# Minibinder design against endoribonuclease YbeY

The target is YbeY from Candidatus Mycoplasma haemohominis: MDNYLERIFLIFLNRFNLINRKLFVEIGIFEADVIRKLNKRYRGKDLETDVLSFPMEPQSGEKLLGAVYFCYSIIENKYEDVLFGFCFLFAHSLLHLIGYEHNEEMFSIQDEIIREVFE

The starting binder has 80 residues: NDEEFEEEYEEFEVDGRSLAVYYLRAKDEDDDDDYNYIAIIFADDLDTEEELMEEFANSGNPKLRAIAKLFFGRRKAYSS

Structure prediction before any mutation:
Amino acid sequence: MDNYLERIFLIFLNRFNLINRKLFVEIGIFEADVIRKLNKRYRGKDLETDVLSFPMEPQSGEKLLGAVYFCYSIIENKYEDVLFGFCFLFAHSLLHLIGYEHNEEMFSIQDEIIREVFE
Amino acid sequence: NDEEFEEEYEEFEVDGRSLAVYYLRAKDEDDDDDYNYIAIIFADDLDTEEELMEEFANSGNPKLRAIAKLFFGRRKAYSS
């Protein structure tokens, strides 16, 4: 799994010409009860979810893009292929960290990244 | 990619428990002082996470301080 997440991160960075910025991203892996509490706190939804992403403040001066918190148990139950599930959600989350909102462009780029890592 | 990935970790003690942060360094054409990477963190609950972030805030490692800065400044989250 680690190798695929690194591949996705590199593909993402290349796609947006960010390689030379020397950026990093935080990943956290948590249980459903932790994720539910965070989802309520930061999104107002008292529900479990598969992933939460926290962007670093714009113009912070930090090389940290943000944090991506996975709920392992939800991903394991939602996806027949757990590796694909993590990769799919990670690519999705990275796009959110740089300011994308849900729209056709975001989903198209996400699909491009996923195809490249698995092809 | 065709590059080897490097893995390292740092250990921390929080309330007598040993915790670790794993760094997944992606080698690239640029060099060694500064690189693109993923930091992976494990915590069992929100209190443990907060204690770890307090440790990070006081770390000599500027990367861990940045992680703490994000944690304590969190305002907004995205989901799938």

The site centres on a target strand, Phe24 to Phe30, which pairs with the binder's third strand. The binder's second helix covers target Phe24 and Leu64, its second strand meets the target's N-terminal helix, and its tail reaches target Arg43, Asp50 and His96. Every structure and binding outcome here is computed rather than measured.

## The binder's central strand and flanking contacts

The first trial changes isoleucine 67 to alanine and serine 80 to asparagine. The predicted outcome is a large decline in binding. Binder Ile67 originally rests on target Phe24, and binder Ser80 hydrogen-bonds to target Asp50. The variant cannot be placed reliably, so its contacts offer no explanation.

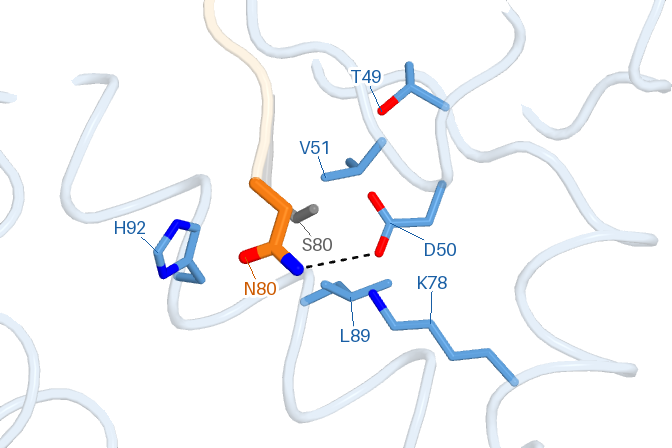
Serine 80 to asparagine, with the old side chain gray, the new one orange, and target residues including Asp50, Leu89 and His92 blue. In every panel, a dashed line is a polar contact in that particular model; only those that persist from model to model count as bonds in the text.

The variant with isoleucine 41 to valine, lysine 63 to arginine and alanine 66 to leucine is predicted to bind far more weakly than the running best, still the starting design. Binder Val41 keeps the strand pairing, but Leu66 moves onto target Phe24 as binder Arg63 nearly leaves it. Crowding there is one possible cause.

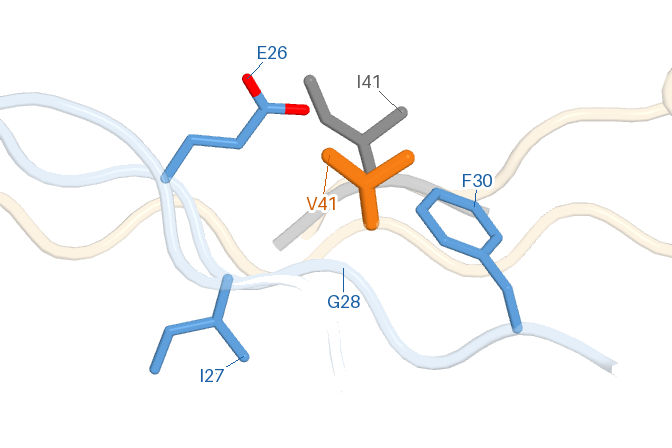
Isoleucine 41 to valine, beside target Glu26 and Ile27.

Between the running best and a variant with alanine 26 to leucine and isoleucine 67 to alanine, the predictions strongly favor the running best. Binder Leu26 only grazes target Leu10, where alanine sat snugly. Binder Ala67 no longer covers target Phe24, which may leave that ring poorly buried.

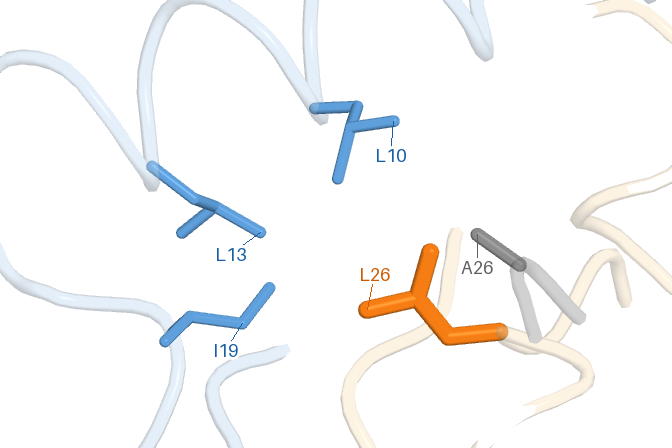
Alanine 26 to leucine, near target Leu10, Leu13 and Ile19.

With aspartate 28 to valine, arginine 74 to leucine and serine 80 to asparagine, the design is predicted to bind more strongly. Binder Val28 gives up a salt bridge to target Lys22, which binder Asp34 takes over. Leu74 replaces arginine's hydrogen bonds with nonpolar packing among target Tyr42, Phe54 and Tyr69, a plausible match for these rings. Binder Asn80 keeps the bond to target Asp50 and also meets Leu89. No edit can be credited alone, and all three enter the running best.

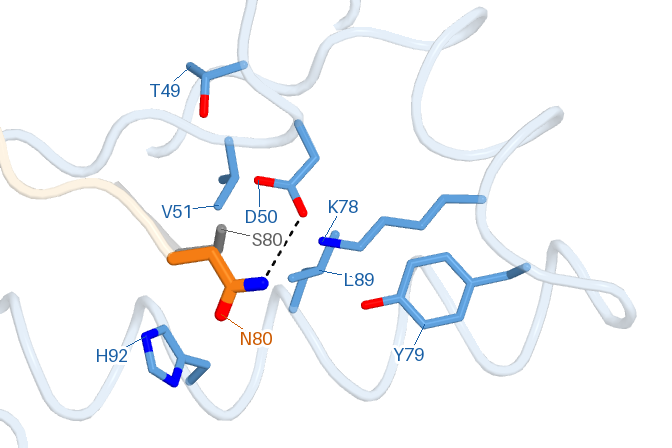
Serine 80 to asparagine, near target Asp50, Tyr79 and Leu89.

## The binder's tail and third strand

The next trial changes tyrosine 78 to asparagine and serine 79 to alanine. Predicted binding declines. Binder Asn78 retains the backbone pairing with target Ser53 but loses the ring's contact with target Pro55. Binder Ala79 has no hydroxyl to bond with target Arg43. Either loss could matter.

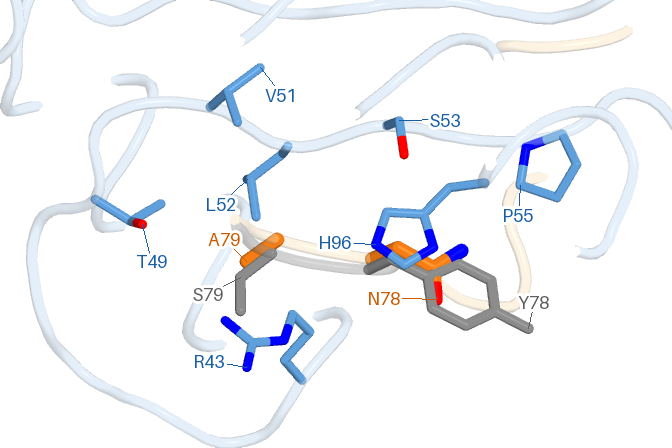
Tyrosine 78 to asparagine and serine 79 to alanine, near target Arg43, Pro55 and His96.

The variant with isoleucine 38 to valine and asparagine 80 to phenylalanine is modelled as a much weaker binder. The shorter Val38 loses target Glu6 and Val25, probably loosening the packing beside the paired strands. Binder Phe80 lies against target Leu89 and His92 but forfeits the hydrogen bond to Asp50.

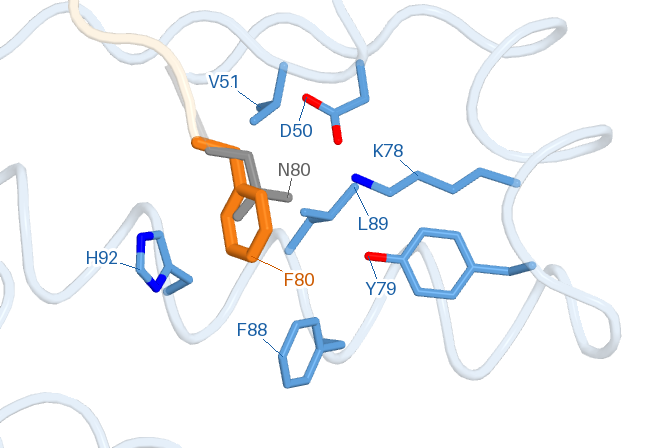
Asparagine 80 to phenylalanine, near target Asp50, Leu89 and His92.

Compared with a variant carrying glutamate 7 to aspartate, phenylalanine 42 to tyrosine and isoleucine 67 to valine, the running best is predicted to bind far better. Binder Asp7 still faces a like charge, while Tyr42 and Val67 keep their target partners, Ile29 and Phe24. Binder Lys63 slips off Phe24, but the contacts hardly explain so large a drop.

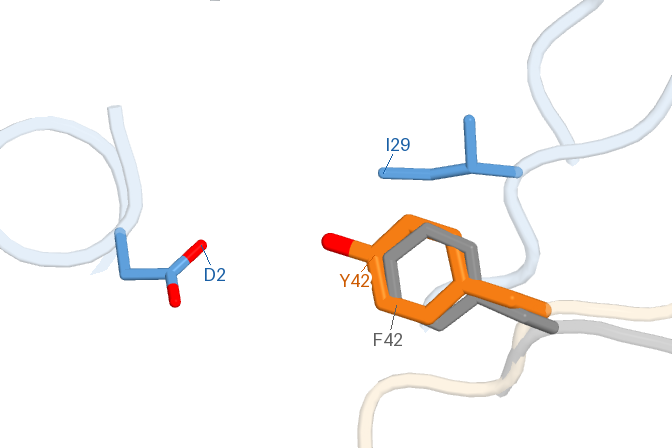
Phenylalanine 42 to tyrosine, near target Asp2 and Ile29.

## The binder's second helix and second strand

With leucine 70 to isoleucine and phenylalanine 71 to tyrosine, computed binding is stronger. Binder Ile70 keeps target Phe24, Met56, Leu64 and Gly66 and adds Glu26, so its different branching may fit this largely nonpolar patch better. Binder Tyr71 only brushes target Arg41. Both edits carry forward, their separate effects unknown.

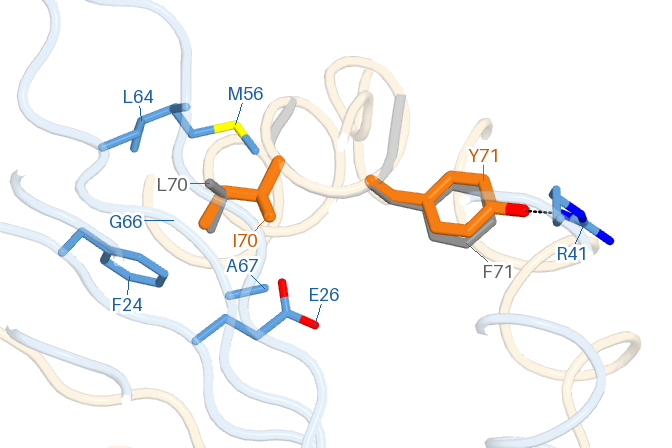
Leucine 70 to isoleucine and phenylalanine 71 to tyrosine, near target Phe24, Glu26 and Arg41.

Another trial changes leucine 24 to serine and aspartate 44 to proline. Predicted binding falls steeply. Binder Leu24 lies against target Asp2 and Glu6, while binder Asp44 has no stable target partner. No dependable complex emerges; lost packing or proline's backbone constraint could be responsible.

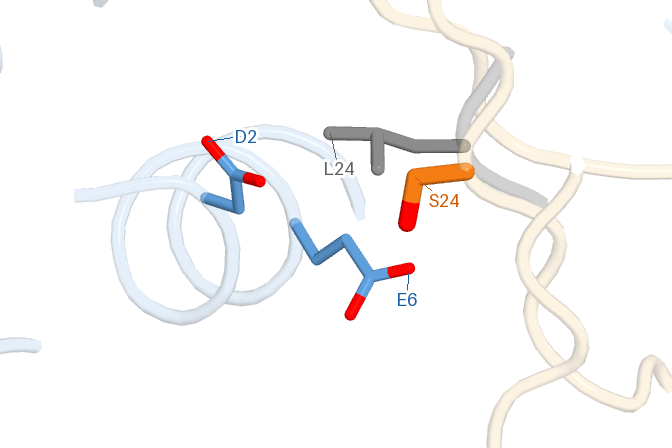
Leucine 24 to serine, overlaid on the earlier design's pose near target Asp2 and Glu6.

The variant with lysine 27 to arginine and alanine 66 to leucine is expected to bind much more weakly. Binder Arg27 loses only faint contacts, and Leu66 meets target Phe24 as alanine does. Elsewhere, binder Ala26 and Ile40 lose target Phe9 and Ile29, suggesting that added bulk may shift the binder.

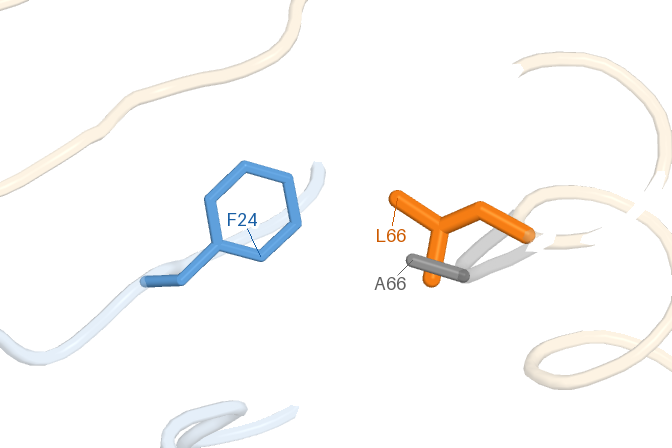
Alanine 66 to leucine beside target Phe24, with the old binder overlaid on the new pose.

Between the running best and a variant with leucine 24 to lysine and alanine 26 to leucine, the better predicted binder is the variant. Binder Lys24 preserves the packing against target Asp2 and Glu6 and adds salt bridges to both, as suits a long, positive side chain on an acidic patch. Binder Leu26 trades target Phe9 for Ile19. Charge pairing is a likely contributor, though not isolated, and both edits are kept.

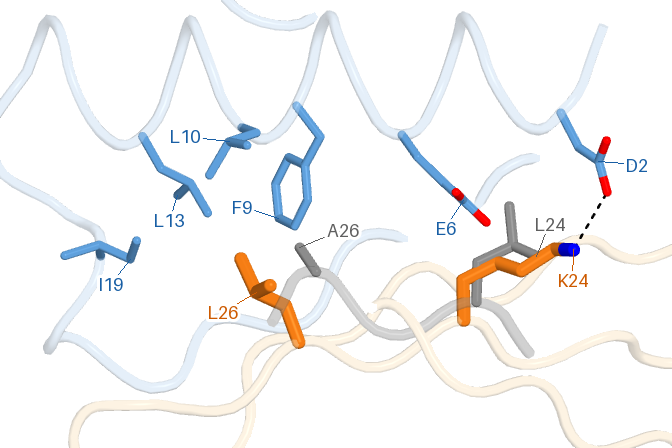
Leucine 24 to lysine and alanine 26 to leucine, near target Asp2, Glu6 and Ile19.

## The target's Ile19 loop and adjoining strand

With glutamate 7 to arginine, asparagine 36 to proline and isoleucine 67 to alanine, modelled binding is far weaker. Binder Asn36 hydrogen-bonds to the target backbone at Ile19, Lys22 and Leu23, which proline's side chain cannot do. That is a plausible cause, as is shortening binder Ile67, but the variant's placement is uncertain.

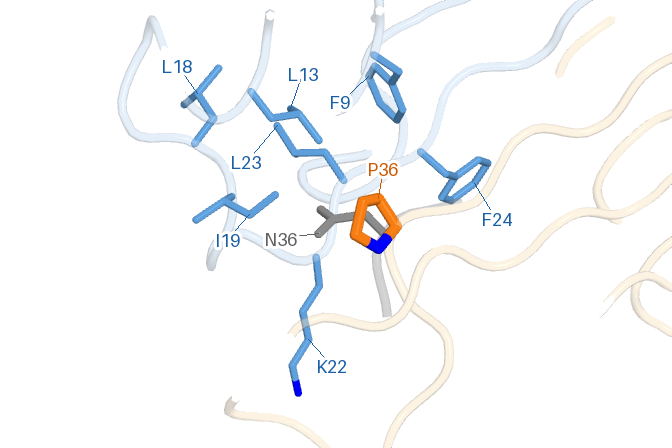
Asparagine 36 to proline, near target Ile19, Lys22 and Leu23.

The next edits are glutamate 29 to glutamine, alanine 66 to glutamate and tyrosine 78 to lysine. The predicted result is a large decline. No trustworthy arrangement is found, but the edits would put a charge against target Phe24 and take a ring away from target Pro55 and His96.

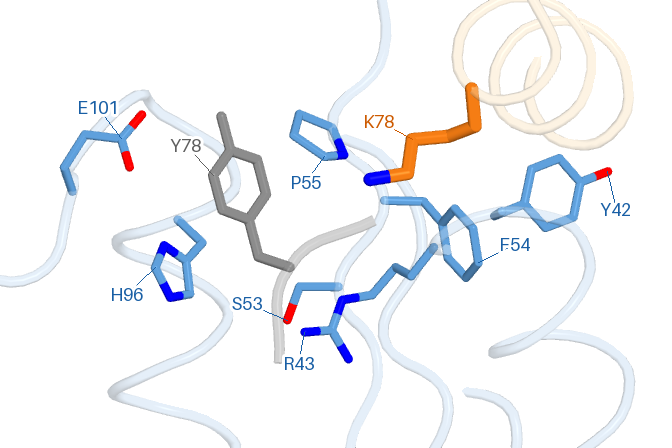
Tyrosine 78 to lysine, overlaid on the earlier design's pose near target Pro55 and His96.

The variant with isoleucine 41 to valine, isoleucine 67 to alanine and serine 79 to alanine is a far weaker predicted binder. Strand pairing survives, but binder Val41 loses its packing against target Glu26, Ala67 scarcely reaches target Phe24, and Ala79 loses the hydrogen bonds to target Arg43 and His96. Backbone pairing alone seems insufficient.

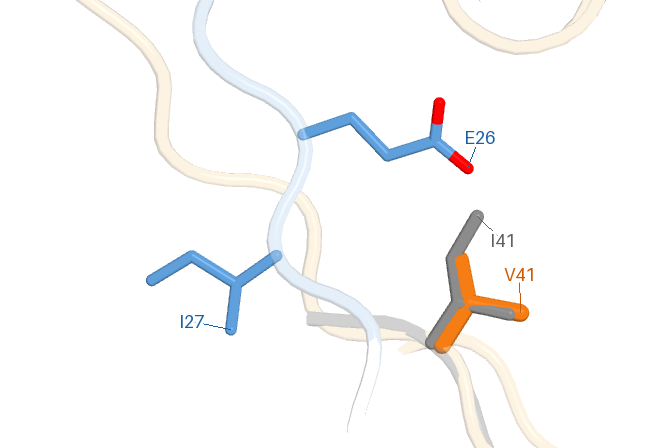
Isoleucine 41 to valine, next to target Glu26 and Ile27.

Against a variant with leucine 26 to tryptophan and lysine 63 to asparagine, the running best is computed to bind much better. Binder Trp26 leaves target Ile19 for Glu6, Phe9 and Leu10, while binder Asn63 still meets target Phe24. These contacts do not clearly explain the decline.

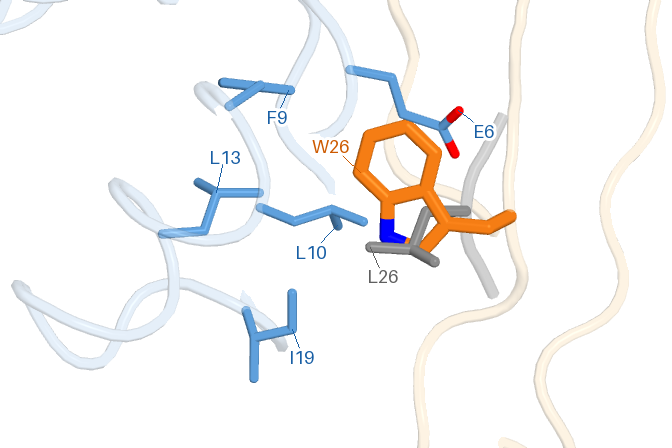
Leucine 26 to tryptophan, near target Glu6, Phe9 and Leu10.

With asparagine 36 to glutamine and leucine 74 to isoleucine, predicted binding is far weaker. The variant has no reliable bound structure. A longer amide may miss the target backbone around Lys22, or isoleucine may fit poorly among target Tyr42, Phe54 and Tyr69.

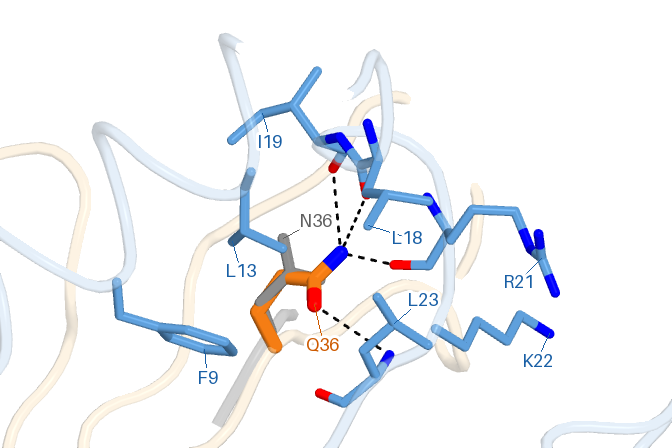
Asparagine 36 to glutamine, near target Ile19, Lys22 and Leu23.

## The binder's tail and loops

A further trial changes tyrosine 35 to histidine, serine 79 to glutamine and asparagine 80 to leucine. Predicted binding is about the same, and the running best stays. Binder His35 remains peripheral, and Gln79 still hydrogen-bonds to target Arg43. Binder Leu80 exchanges the bond to target Asp50 for wider packing across Phe88, Leu89 and His92, possibly an even trade.

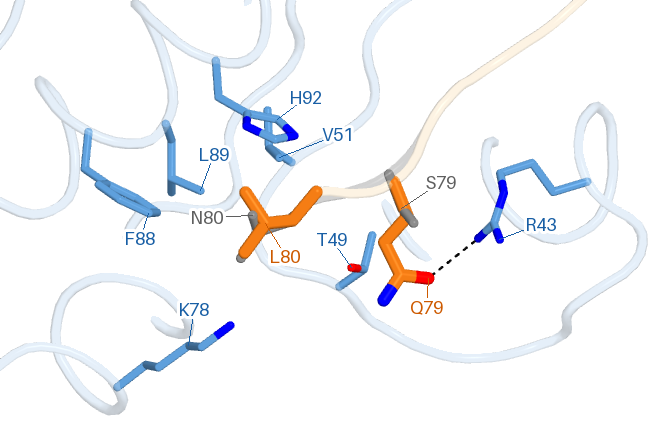
Serine 79 to glutamine and asparagine 80 to leucine, near target Arg43, Phe88 and Leu89.

The variant with glutamate 3 to tyrosine, isoleucine 67 to alanine and tyrosine 78 to asparagine is predicted to bind much more weakly. Binder Tyr3 gains target Ile19, but Ala67 and Asn78 give up their packing against target Phe24 and Pro55, respectively. Those losses appear to outweigh the gain.

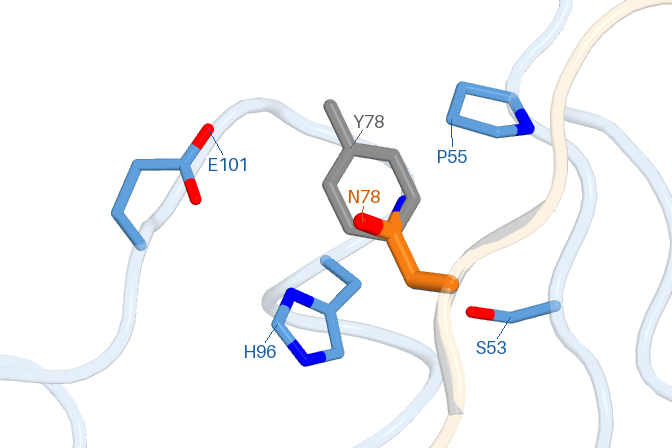
Tyrosine 78 to asparagine, near target Ser53, Pro55 and His96.

Between the running best and a variant with valine 28 to methionine, aspartate 34 to leucine and glycine 73 to alanine, the predictions heavily favor the running best. There, binder Val28 and Asp34 both meet target Lys22. Leucine cannot keep aspartate's salt bridge, but with the variant's position unresolved, the cause remains uncertain.

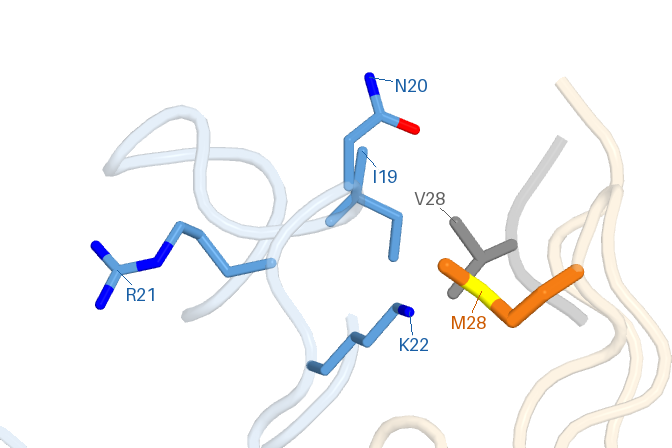
Valine 28 to methionine, near target Asn20 and Lys22.

## The whole interface

The overall best design, predicted to bind far better than the start, carries Lys24, Leu26, Val28, Ile70, Tyr71, Leu74 and Asn80: NDEEFEEEYEEFEVDGRSLAVYYKRLKVEDDDDDYNYIAIIFADDLDTEEELMEEFANSGNPKLRAIAKIYFGLRKAYSN

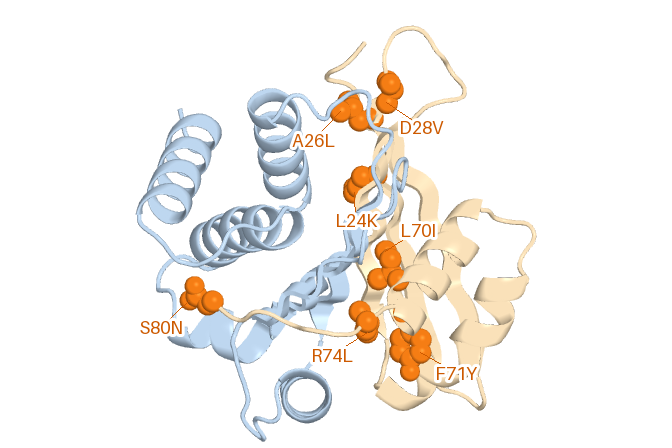
The final complex, with the target pale blue, the binder pale orange and side chains that differ from the start as orange spheres.

The predictions favor a binder strand, residues 37 to 41, paired with the target's strand and packed with isoleucines at 38 and 41. Beside it, binder Asn36 supplies a short amide to the target backbone. Target Phe24 is best covered by a small Ala66 and the larger, nonpolar Ile67 and Ile70 of the binder.

Around this core, the favored binder has leucine at 74 against the target's aromatic patch, lysine at 24 facing target Asp2 and Glu6, and aspartate at 34 facing target Lys22. Its tail has an aromatic ring at 78 and a hydrogen-bonding side chain at 79, while 80 appears to accept asparagine or leucine.

The predictions disfavor shortening binder residues 38, 41 or 67, adding bulk or charge at 66, and replacing Asn36 or Tyr78. Every trial combines edits, so these preferences are inferences, with Ile67 the most repeatedly supported.